# Editing an antibody Fv against a lipocalin/fatty-acid binding domain protein

The target is a lipocalin/cytosolic fatty-acid binding domain-containing protein from Neoheterodontei.

Target sequence: MKDLVGKWKLDWDRNDNFEEYLKAVGLNILFRKAGKAVVPTEVIEQVDDDTWSLYVTASVRHSHLKFRFGEEVHETTMDGRKCVSTFSVNDDGVLVQYQRSLNPSVPDTVITRKRSSSNLFIQEYEAVGTKVKSTRKFIRLES

Starting Fv, numbered sequentially along each chain: VH: QVQLQESGAELVRPGASVKLSCKASGYNPPVFAINWVKQRPGQGLEWIGNIQPILGRTNYNQKFKDKATLTVDKSSNTAYIQLSSPTSEDSAVYYCTRFTLYERYWGQGTTLTVSA VL: DIQLTQSPALMSASPGEKVTMTCSASSSVSRSYWYQQKPRSSPKPWIYLTSNLASGVPARFSGSGSGTSYSLTISSMEAEDAATYYCQQKKNSSLTFGGGTKLELK

Backbone model:
């Protein structure tokens, strides 16, 4: 888990199938094209012994979540969906975010974050019940 | 905080299909895989496989791929293992588990006896 | 797929003796877990993430190791420590348990 701490920028050349994911969660083509063009930065920090922070910035938009493992956190996603997320670390040491949509017609999402090497973390999105999956690769930025 | 309650002991004849259950109580998000572990009398522990409830994803030990079928009922937070064509070699205690990196929850075990 | 070999399979120790048992993997793994099991009971978490004691485990227990070799040590044997100990590791989405070390009170 501490191995995900740092500042990470999306490598858009290694951004697989994200537009199809956005379609699966209900974004129209205009917002999907806008989302495809965005190169976000994610900052993961440990705030205290029990509390973690996920800060996502992309151009003029940002999102900041503080979370404890196993506790629900209300959020509005960068693409505007209202969700309740729970964060946990699975048996493989992967950070798992279960993002439950408050709109029942929109699928829930499972998001995993795993460091692949010292400078690379892999983020996977899967829209529940659709089998639509996106893999996004982030490169560590020097702090 | 998570408790895994397994179904009661079973006595079956060879060939009779059997399905064992594991109900999670407490906070158990459906993203966590439920594992099944076999232990024959006087023997060690063998991992059978697991199922991740929300996505339906399964992983099987190749040894058990044709013996065990893992399913889940998400609405009742209950995992199941079905054993095909039981023989005396399937007589064992069956545990369900829920593991995270830090947590190792075990059910109490279900004893299955396959009598001749 | 990894194979785990626990050594020894059976050992005895008198009260106060130091006990060490090992778990060897066929290929390198990142961490090890240990369980204590007594007759007619489910396995109990004992050591997690190689070296951390589970809740309620006496301080005389310790775990160590890396790569392919991991160990559980009891600094001073107590009668209640007589049990079977299993190591467990995970690689490539598969879990593997060692064959167990049965520790008896001498």
């Amino acid at each position: 888990m501490k191995d995900l701490v740092g500042k990470w920028k999306l490598d858009w050349d290694r951004n697989d199938n994200f537009e199809e994911y956005l379609k699966a969660v209900g974004l129209n083509i205009l917002f999907r094209k806008a989302g495809k063009a965005v190169v976000p930065t994610e900052v993961i920090e440990q705030v205290d012994d029990d509390t973690w922070s996920l800060y996502v910035t992309a151009s003029v938009r940002h999102s900041h979540l503080k979370f404890r493992f196993g506790e629900e956190v209300h959020e509005t996603t960068m693409d505007g969906r209202k969700c309740v997320s729970t964060f946990s670390v699975n048996d493989d040491g992967v950070l798992v975010q279960y993002q439950r949509s408050l709109n029942p017609s929109v699928p829930d999402t499972v998001i995993t974050r795993k460091r692949s090497s010292s400078n690379l973390f892999i983020q996977e999105y899967e829209a529940v019940g659709t089998k639509v999956k996106s893999t996004r690769k982030f490169i560590r930025l020097e702090s | 905080q998570v408790q895994l309650q397994e179904s009661g002991a079973e006595l079956v004849r060879p060939g009779a299909s059997v399905k064992l259950s594991c109900k999670a109580s407490g906070y158990n998000p459906p993203v966590f895989a439920i594992n099944w572990v076999k232990q024959r009398p006087g023997q060690g522990l063998e991992w059978i496989g697991n199922i991740q409830p929300i996505l339906g994803r399964t992983n099987y030990n190749q040894k058990f791929k044709d013996k065990a079928t893992l399913t889940v009922d998400k609405s009742s937070n209950t995992a199941y293992i079905q054993l095909s064509s039981p023989t005396s070699e399937d007589s064992a205690v069956y545990y369900c588990t829920r593991f995270t990196l830090y947590e190792r929850y075990w059910g109490q075990g279900t004893t299955l006896t396959v009598s001749a | 797929d990894i194979q785990l070999t626990q050594s020894p399979a059976l050992m005895s120790a008198s009260p106060g003796e130091k006990v060490t048992m090992t778990c060897s993997a066929s290929s390198s793994v990142s961490r090890s877990y240990w369980y204590q099991q007594k007759p007619r009971s489910s396995p109990k978490p004992w050591i997690y993430l190689t070296s951390n004691l589970a809740s309620g485990v006496p301080a005389r227990f310790s775990g160590s190791g890396s790569g392919t070799s991991y160990s559980l040590t009891i600094s001073s044997m107590e009668a209640e420590d007589a049990a079977t100990y299993y190591c467990q590791q995970k690689k490539n989405s598969s879990l593997t348990f060692g064959g167990g070390t049965k520790l008896e009170l001498k």

All structures and outcomes here come from comparing computer predictions of the interface, and none is measured.

## Light-chain R31N

Light-chain R31, in CDR-L1, only grazes target D91 and D92. Replacing it with asparagine gives a predicted loss. N31 makes no lasting contact, so the arginine's positive charge probably helps near these two acids even without close packing.

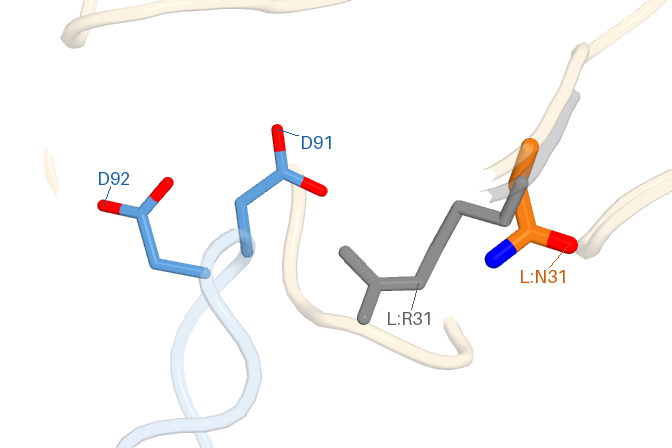
Light-chain R31N near target D91 and D92, with the old side chain gray, the new one orange and target residues blue. Only one of the repeated predictions is pictured each time, with dashes for its possible hydrogen bonds; some don't hold up in repeat predictions, and the text doesn't count them.

## Heavy-chain L101N

Heavy-chain L101, in CDR-H3, rests against target V89 and G93, and its backbone hydrogen-bonds to that of target N90. With asparagine here, computed binding goes down sharply. The variant cannot be placed reliably on the target, so its contacts are unknown, but a polar amide is plausibly a poor substitute for leucine against a valine.

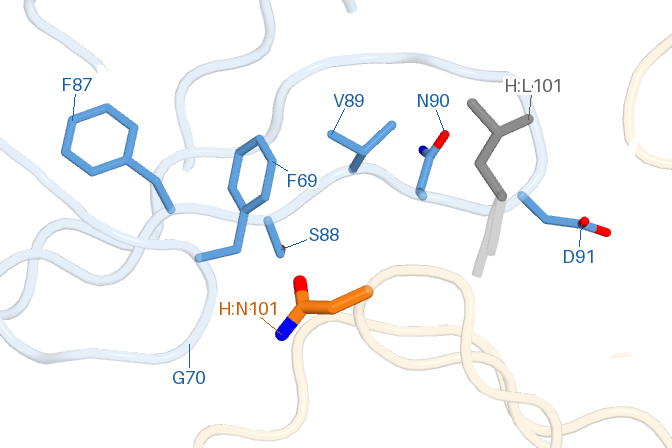
Heavy-chain L101N, overlaid on the earlier design's pose, near target F69, S88, V89 and N90.

## Heavy-chain F32Y

Heavy-chain F32, in CDR-H1, lies against target S88. Tyrosine brings a predicted gain, making this variant the best design so far.

Y32 still touches S88, while contacts shift around it. Heavy-chain P29 picks up target T86 and Y98, and heavy-chain I54 picks up target V110. Heavy-chain Y27, P30 and V31 lose target G70, Y98 and V96, respectively. The hydroxyl may suit the polar serine nearby, though no new hydrogen bond appears to explain the gain.

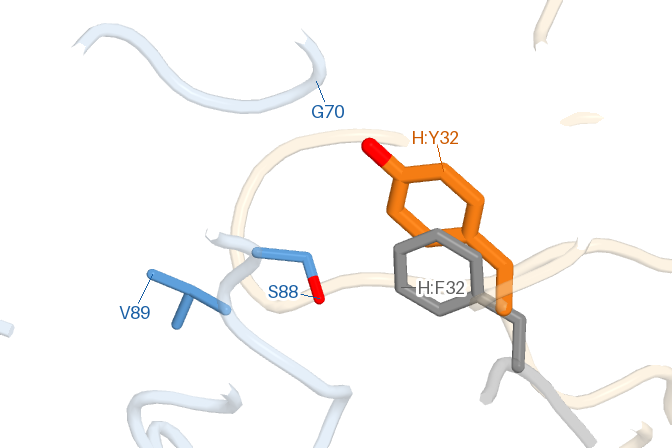
Heavy-chain F32Y beside target G70, S88 and V89.

## Light-chain L95Y

Light-chain L95, in CDR-L3, just brushes target D91. The tyrosine variant scores below the best design so far. Y95 contacts D91 and hydrogen-bonds to it, but light-chain K90 loses its salt bridge to that acid, and heavy-chain L101 loses its backbone bond to target N90. The new bond seems to displace more valuable ones.

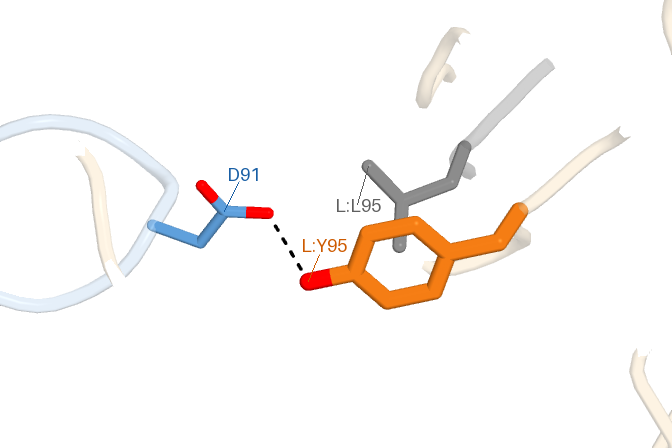
Light-chain L95Y next to target D91.

## Heavy-chain L55F

Heavy-chain L55, in CDR-H2, contacts target V110 and E126. With phenylalanine the modelled interaction gets stronger, and the edit is carried forward. F55 keeps both contacts and reaches target V128, as does heavy-chain I54. The broad ring likely covers this pair of valines more fully.

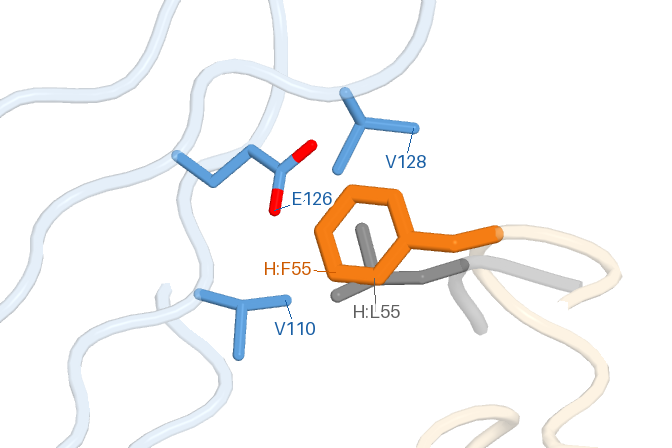
Heavy-chain L55F with target V110, E126 and V128.

## Heavy-chain Y32L+F55H+F99N

Heavy-chain Y32 touches target S88, heavy-chain F55 covers target V110, E126 and V128, and heavy-chain F99, in CDR-H3, skims target D91. Changing all three leaves computed binding about level, and the edits are not kept.

L32 adds target N90, and N99 sits closer against D91. H55 hydrogen-bonds to E126 but leaves both valines. New polar contacts may offset lost hydrophobic ones, although the individual effects cannot be separated.

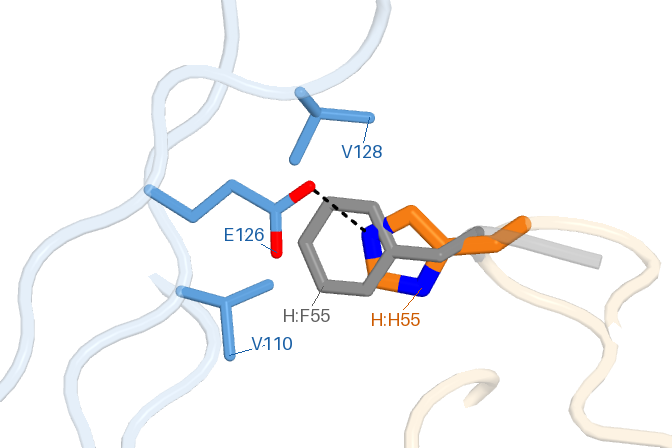
Heavy-chain F55H with target V110, E126 and V128.

## Light-chain R31Y

Light-chain R31, at the fringe of target D91 and D92, now becomes tyrosine. The predicted effect is negative. Y31 finds no stable partner, and light-chain K90 loses its packing against D92. Both a small and a large neutral replacement fall short, which suggests that the charge is what matters.

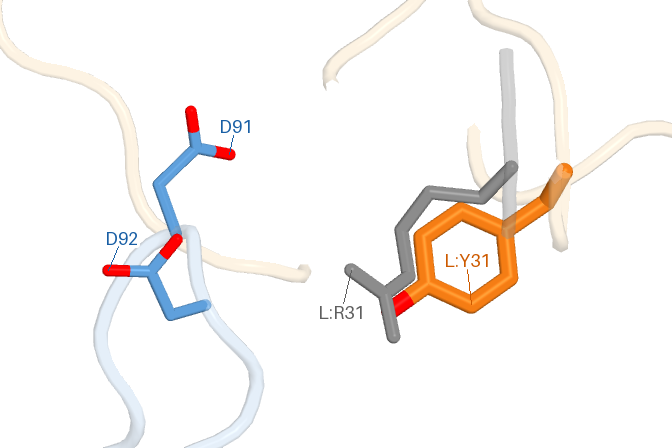
Light-chain R31Y near target D91 and D92.

## Heavy-chain Y27K+F55H+Y102F

Heavy-chain Y27, in CDR-H1, hydrogen-bonds to target E72 and T86. Heavy-chain F55 covers the target's valine pair and E126, and heavy-chain Y102, in CDR-H3, meets target F69 and V89. Together the three edits give a large predicted loss.

K27 forms a salt bridge with E72 but leaves T86, while F102 keeps the tyrosine's contacts. H55 hardly reaches E126, and heavy-chain R57 loses its salt bridge to that residue. A loosened CDR-H2 may contribute, but F55H also appears in the earlier neutral variant, so it cannot simply take the blame.

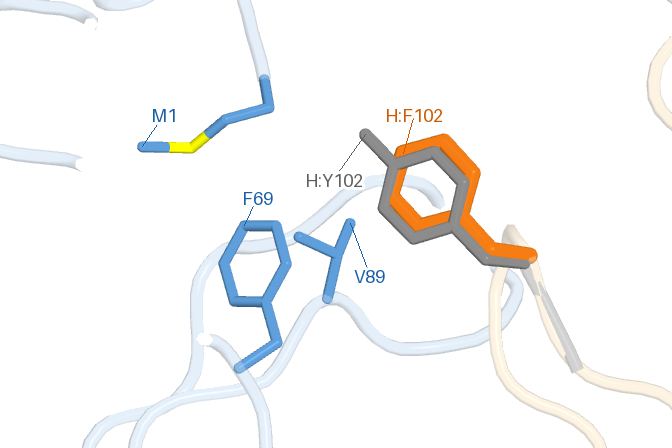
Heavy-chain Y102F with target M1, F69 and V89.

## Heavy-chain P29S+I54V + light-chain N52K

Heavy-chain P29 touches target T86, and heavy-chain I54 touches target Y98, V110 and V128. Light-chain N52, in CDR-L2, has no regular target contact. Computed binding goes up, and all three edits join the best design so far.

S29 only brushes Y98, V54 keeps the two valines but not Y98, and K52 stays off the target. Heavy-chain Y27 regains target G70. Smaller side chains may let the heavy-chain loops settle better, but the contacts do not single out a cause.

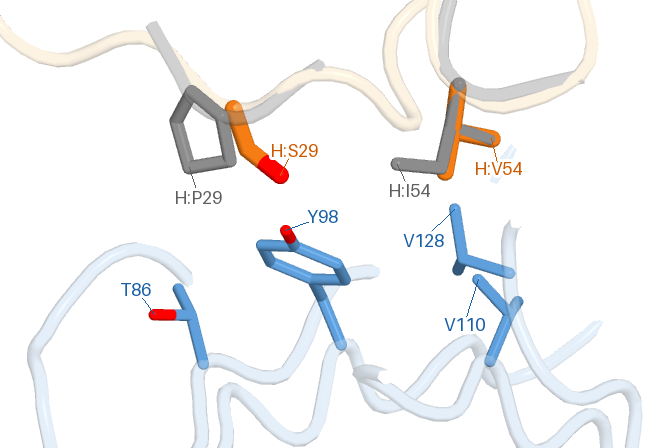
Heavy-chain I54V and P29S with target T86, Y98, V110 and V128.

## Heavy-chain P30I+A33Y+F55L

Heavy-chain P30 leans on target Y98, heavy-chain A33 makes no consistent contact, and heavy-chain F55 spans target V110, E126 and V128. This variant scores far below the best design so far.

I30 and L55 keep the same partners, and Y33 gains none. However, heavy-chain V31 loses target V96 and V110, and heavy-chain L101 loses a backbone bond to target V89. Extra bulk may distort CDR-H1, on top of undoing the favorable L55F.

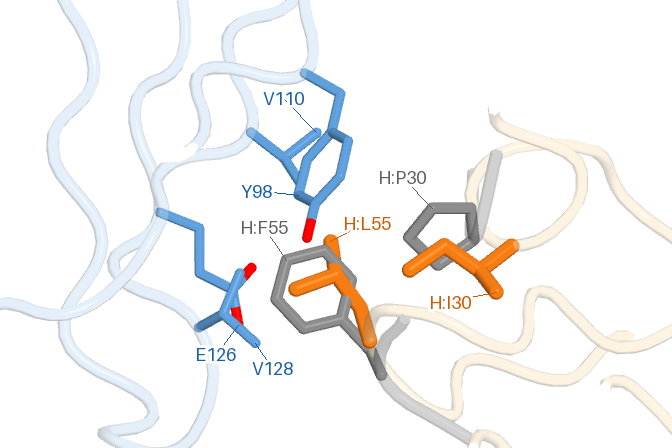
Heavy-chain F55L and P30I with target Y98, V110, E126 and V128.

## Heavy-chain F99Y

Heavy-chain F99 has only a glancing contact with target D91. Adding a hydroxyl makes the modelled interaction much weaker. Y99 sits more closely against D91 and nothing else is lost, so the contacts do not explain the drop.

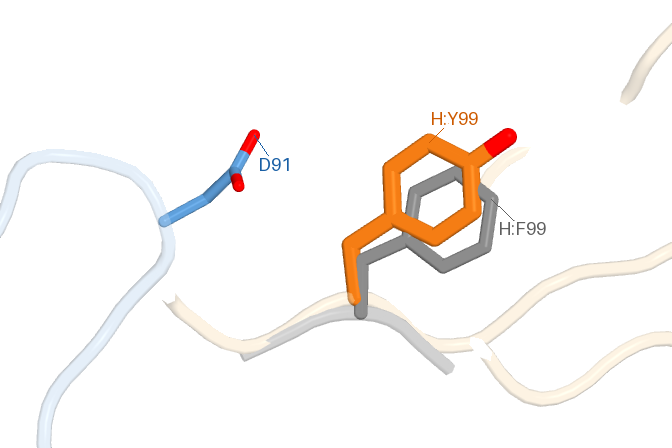
Heavy-chain F99Y beside target D91.

## Light-chain S32V

Light-chain S32, in CDR-L1, has no persistent contact with the target. The predicted effect of valine is roughly neutral, and serine stays. V32 does not engage the target either, which may be why little changes, even though light-chain K90 loses its salt bridge to target D91.

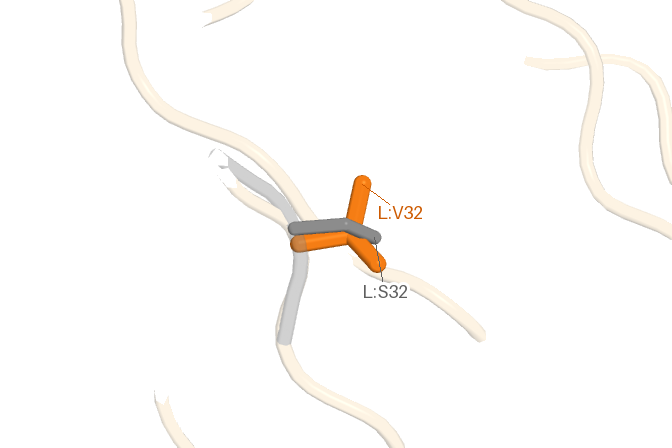
Light-chain S32V, with no target residue close enough to draw.

## Heavy-chain V54I+F55L + light-chain L95P

Heavy-chain V54 and F55 share target V110 and V128, with F55 also on target E126, while light-chain L95 grazes target D91. Computed binding goes down steeply with these edits.

I54 trades V110 for target Y98, L55 keeps the ring's partners, and P95 is out of contact. Heavy-chain Y102 also loses target F69. Reversing L55F probably costs something, and proline may reshape CDR-L3, but neither effect is isolated here.

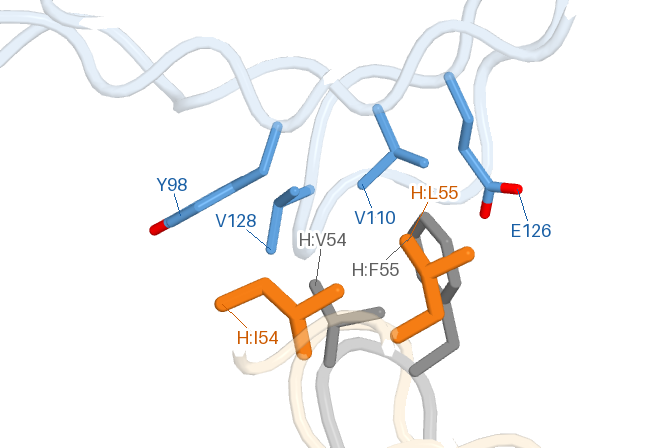
Heavy-chain F55L and V54I with target Y98, V110, E126 and V128.

## Heavy-chain V31P

Heavy-chain V31, in CDR-H1, nestles among target V96, Y98 and V110. Proline causes a large predicted loss. P31 retains only Y98, and heavy-chain V54 also comes off V110. Proline likely fills this hydrophobic spot less well than branched valine, and may constrain the loop too.

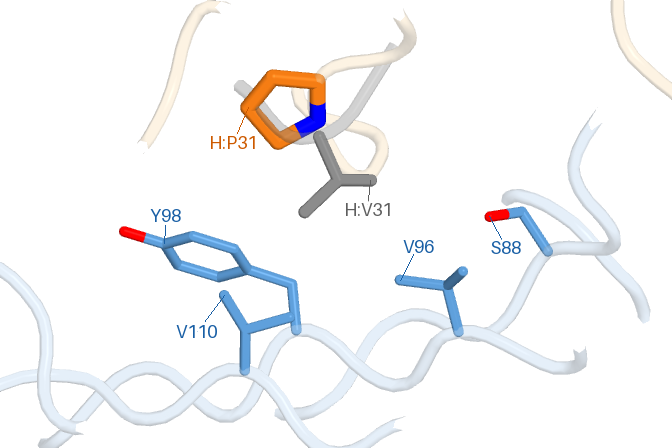
Heavy-chain V31P with target S88, V96, Y98 and V110.

## The overall best design and what the target wants

The overall best design carries heavy-chain P29S+F32Y+I54V+L55F and light-chain N52K. It shows a large predicted gain over the start, with a confidently modelled interface.

Final sequences: VH: QVQLQESGAELVRPGASVKLSCKASGYNSPVYAINWVKQRPGQGLEWIGNIQPVFGRTNYNQKFKDKATLTVDKSSNTAYIQLSSPTSEDSAVYYCTRFTLYERYWGQGTTLTVSA VL: DIQLTQSPALMSASPGEKVTMTCSASSSVSRSYWYQQKPRSSPKPWIYLTSKLASGVPARFSGSGSGTSYSLTISSMEAEDAATYYCQQKKNSSLTFGGGTKLELK

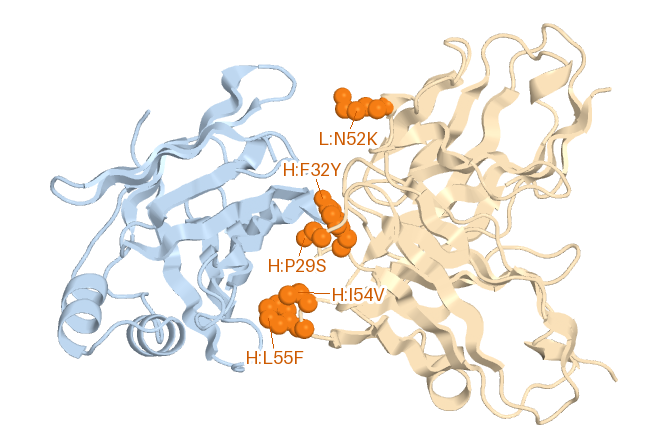
The final complex, with the target pale blue, the binder pale orange and side chains that differ from the start as orange spheres.

The predictions favor hydrophobic cover over target V96, Y98, V110 and V128, supplied by heavy-chain P30, V31, V54 and F55. The clearest preferences are valine over proline at 31 and phenylalanine over leucine at 55. Alongside, heavy-chain Y27 meets target G70 and T86, tyrosine is preferred at heavy-chain 32 against target S88, and heavy-chain R57 pairs with target E126.

Around target V89, they favor a nonpolar leucine at heavy-chain 101, with its backbone bonds to target V89 and N90 intact and aromatic heavy-chain Y102 beside it. Target D91 and D92 appear to want positive charge, from heavy-chain R104, light-chain K90 and the more distant light-chain R31.

The predictions argue against neutral replacements for light-chain R31, asparagine at heavy-chain 101, and tyrosine beside target D91 at heavy-chain 99 or light-chain 95, where closer contact comes with weaker computed binding.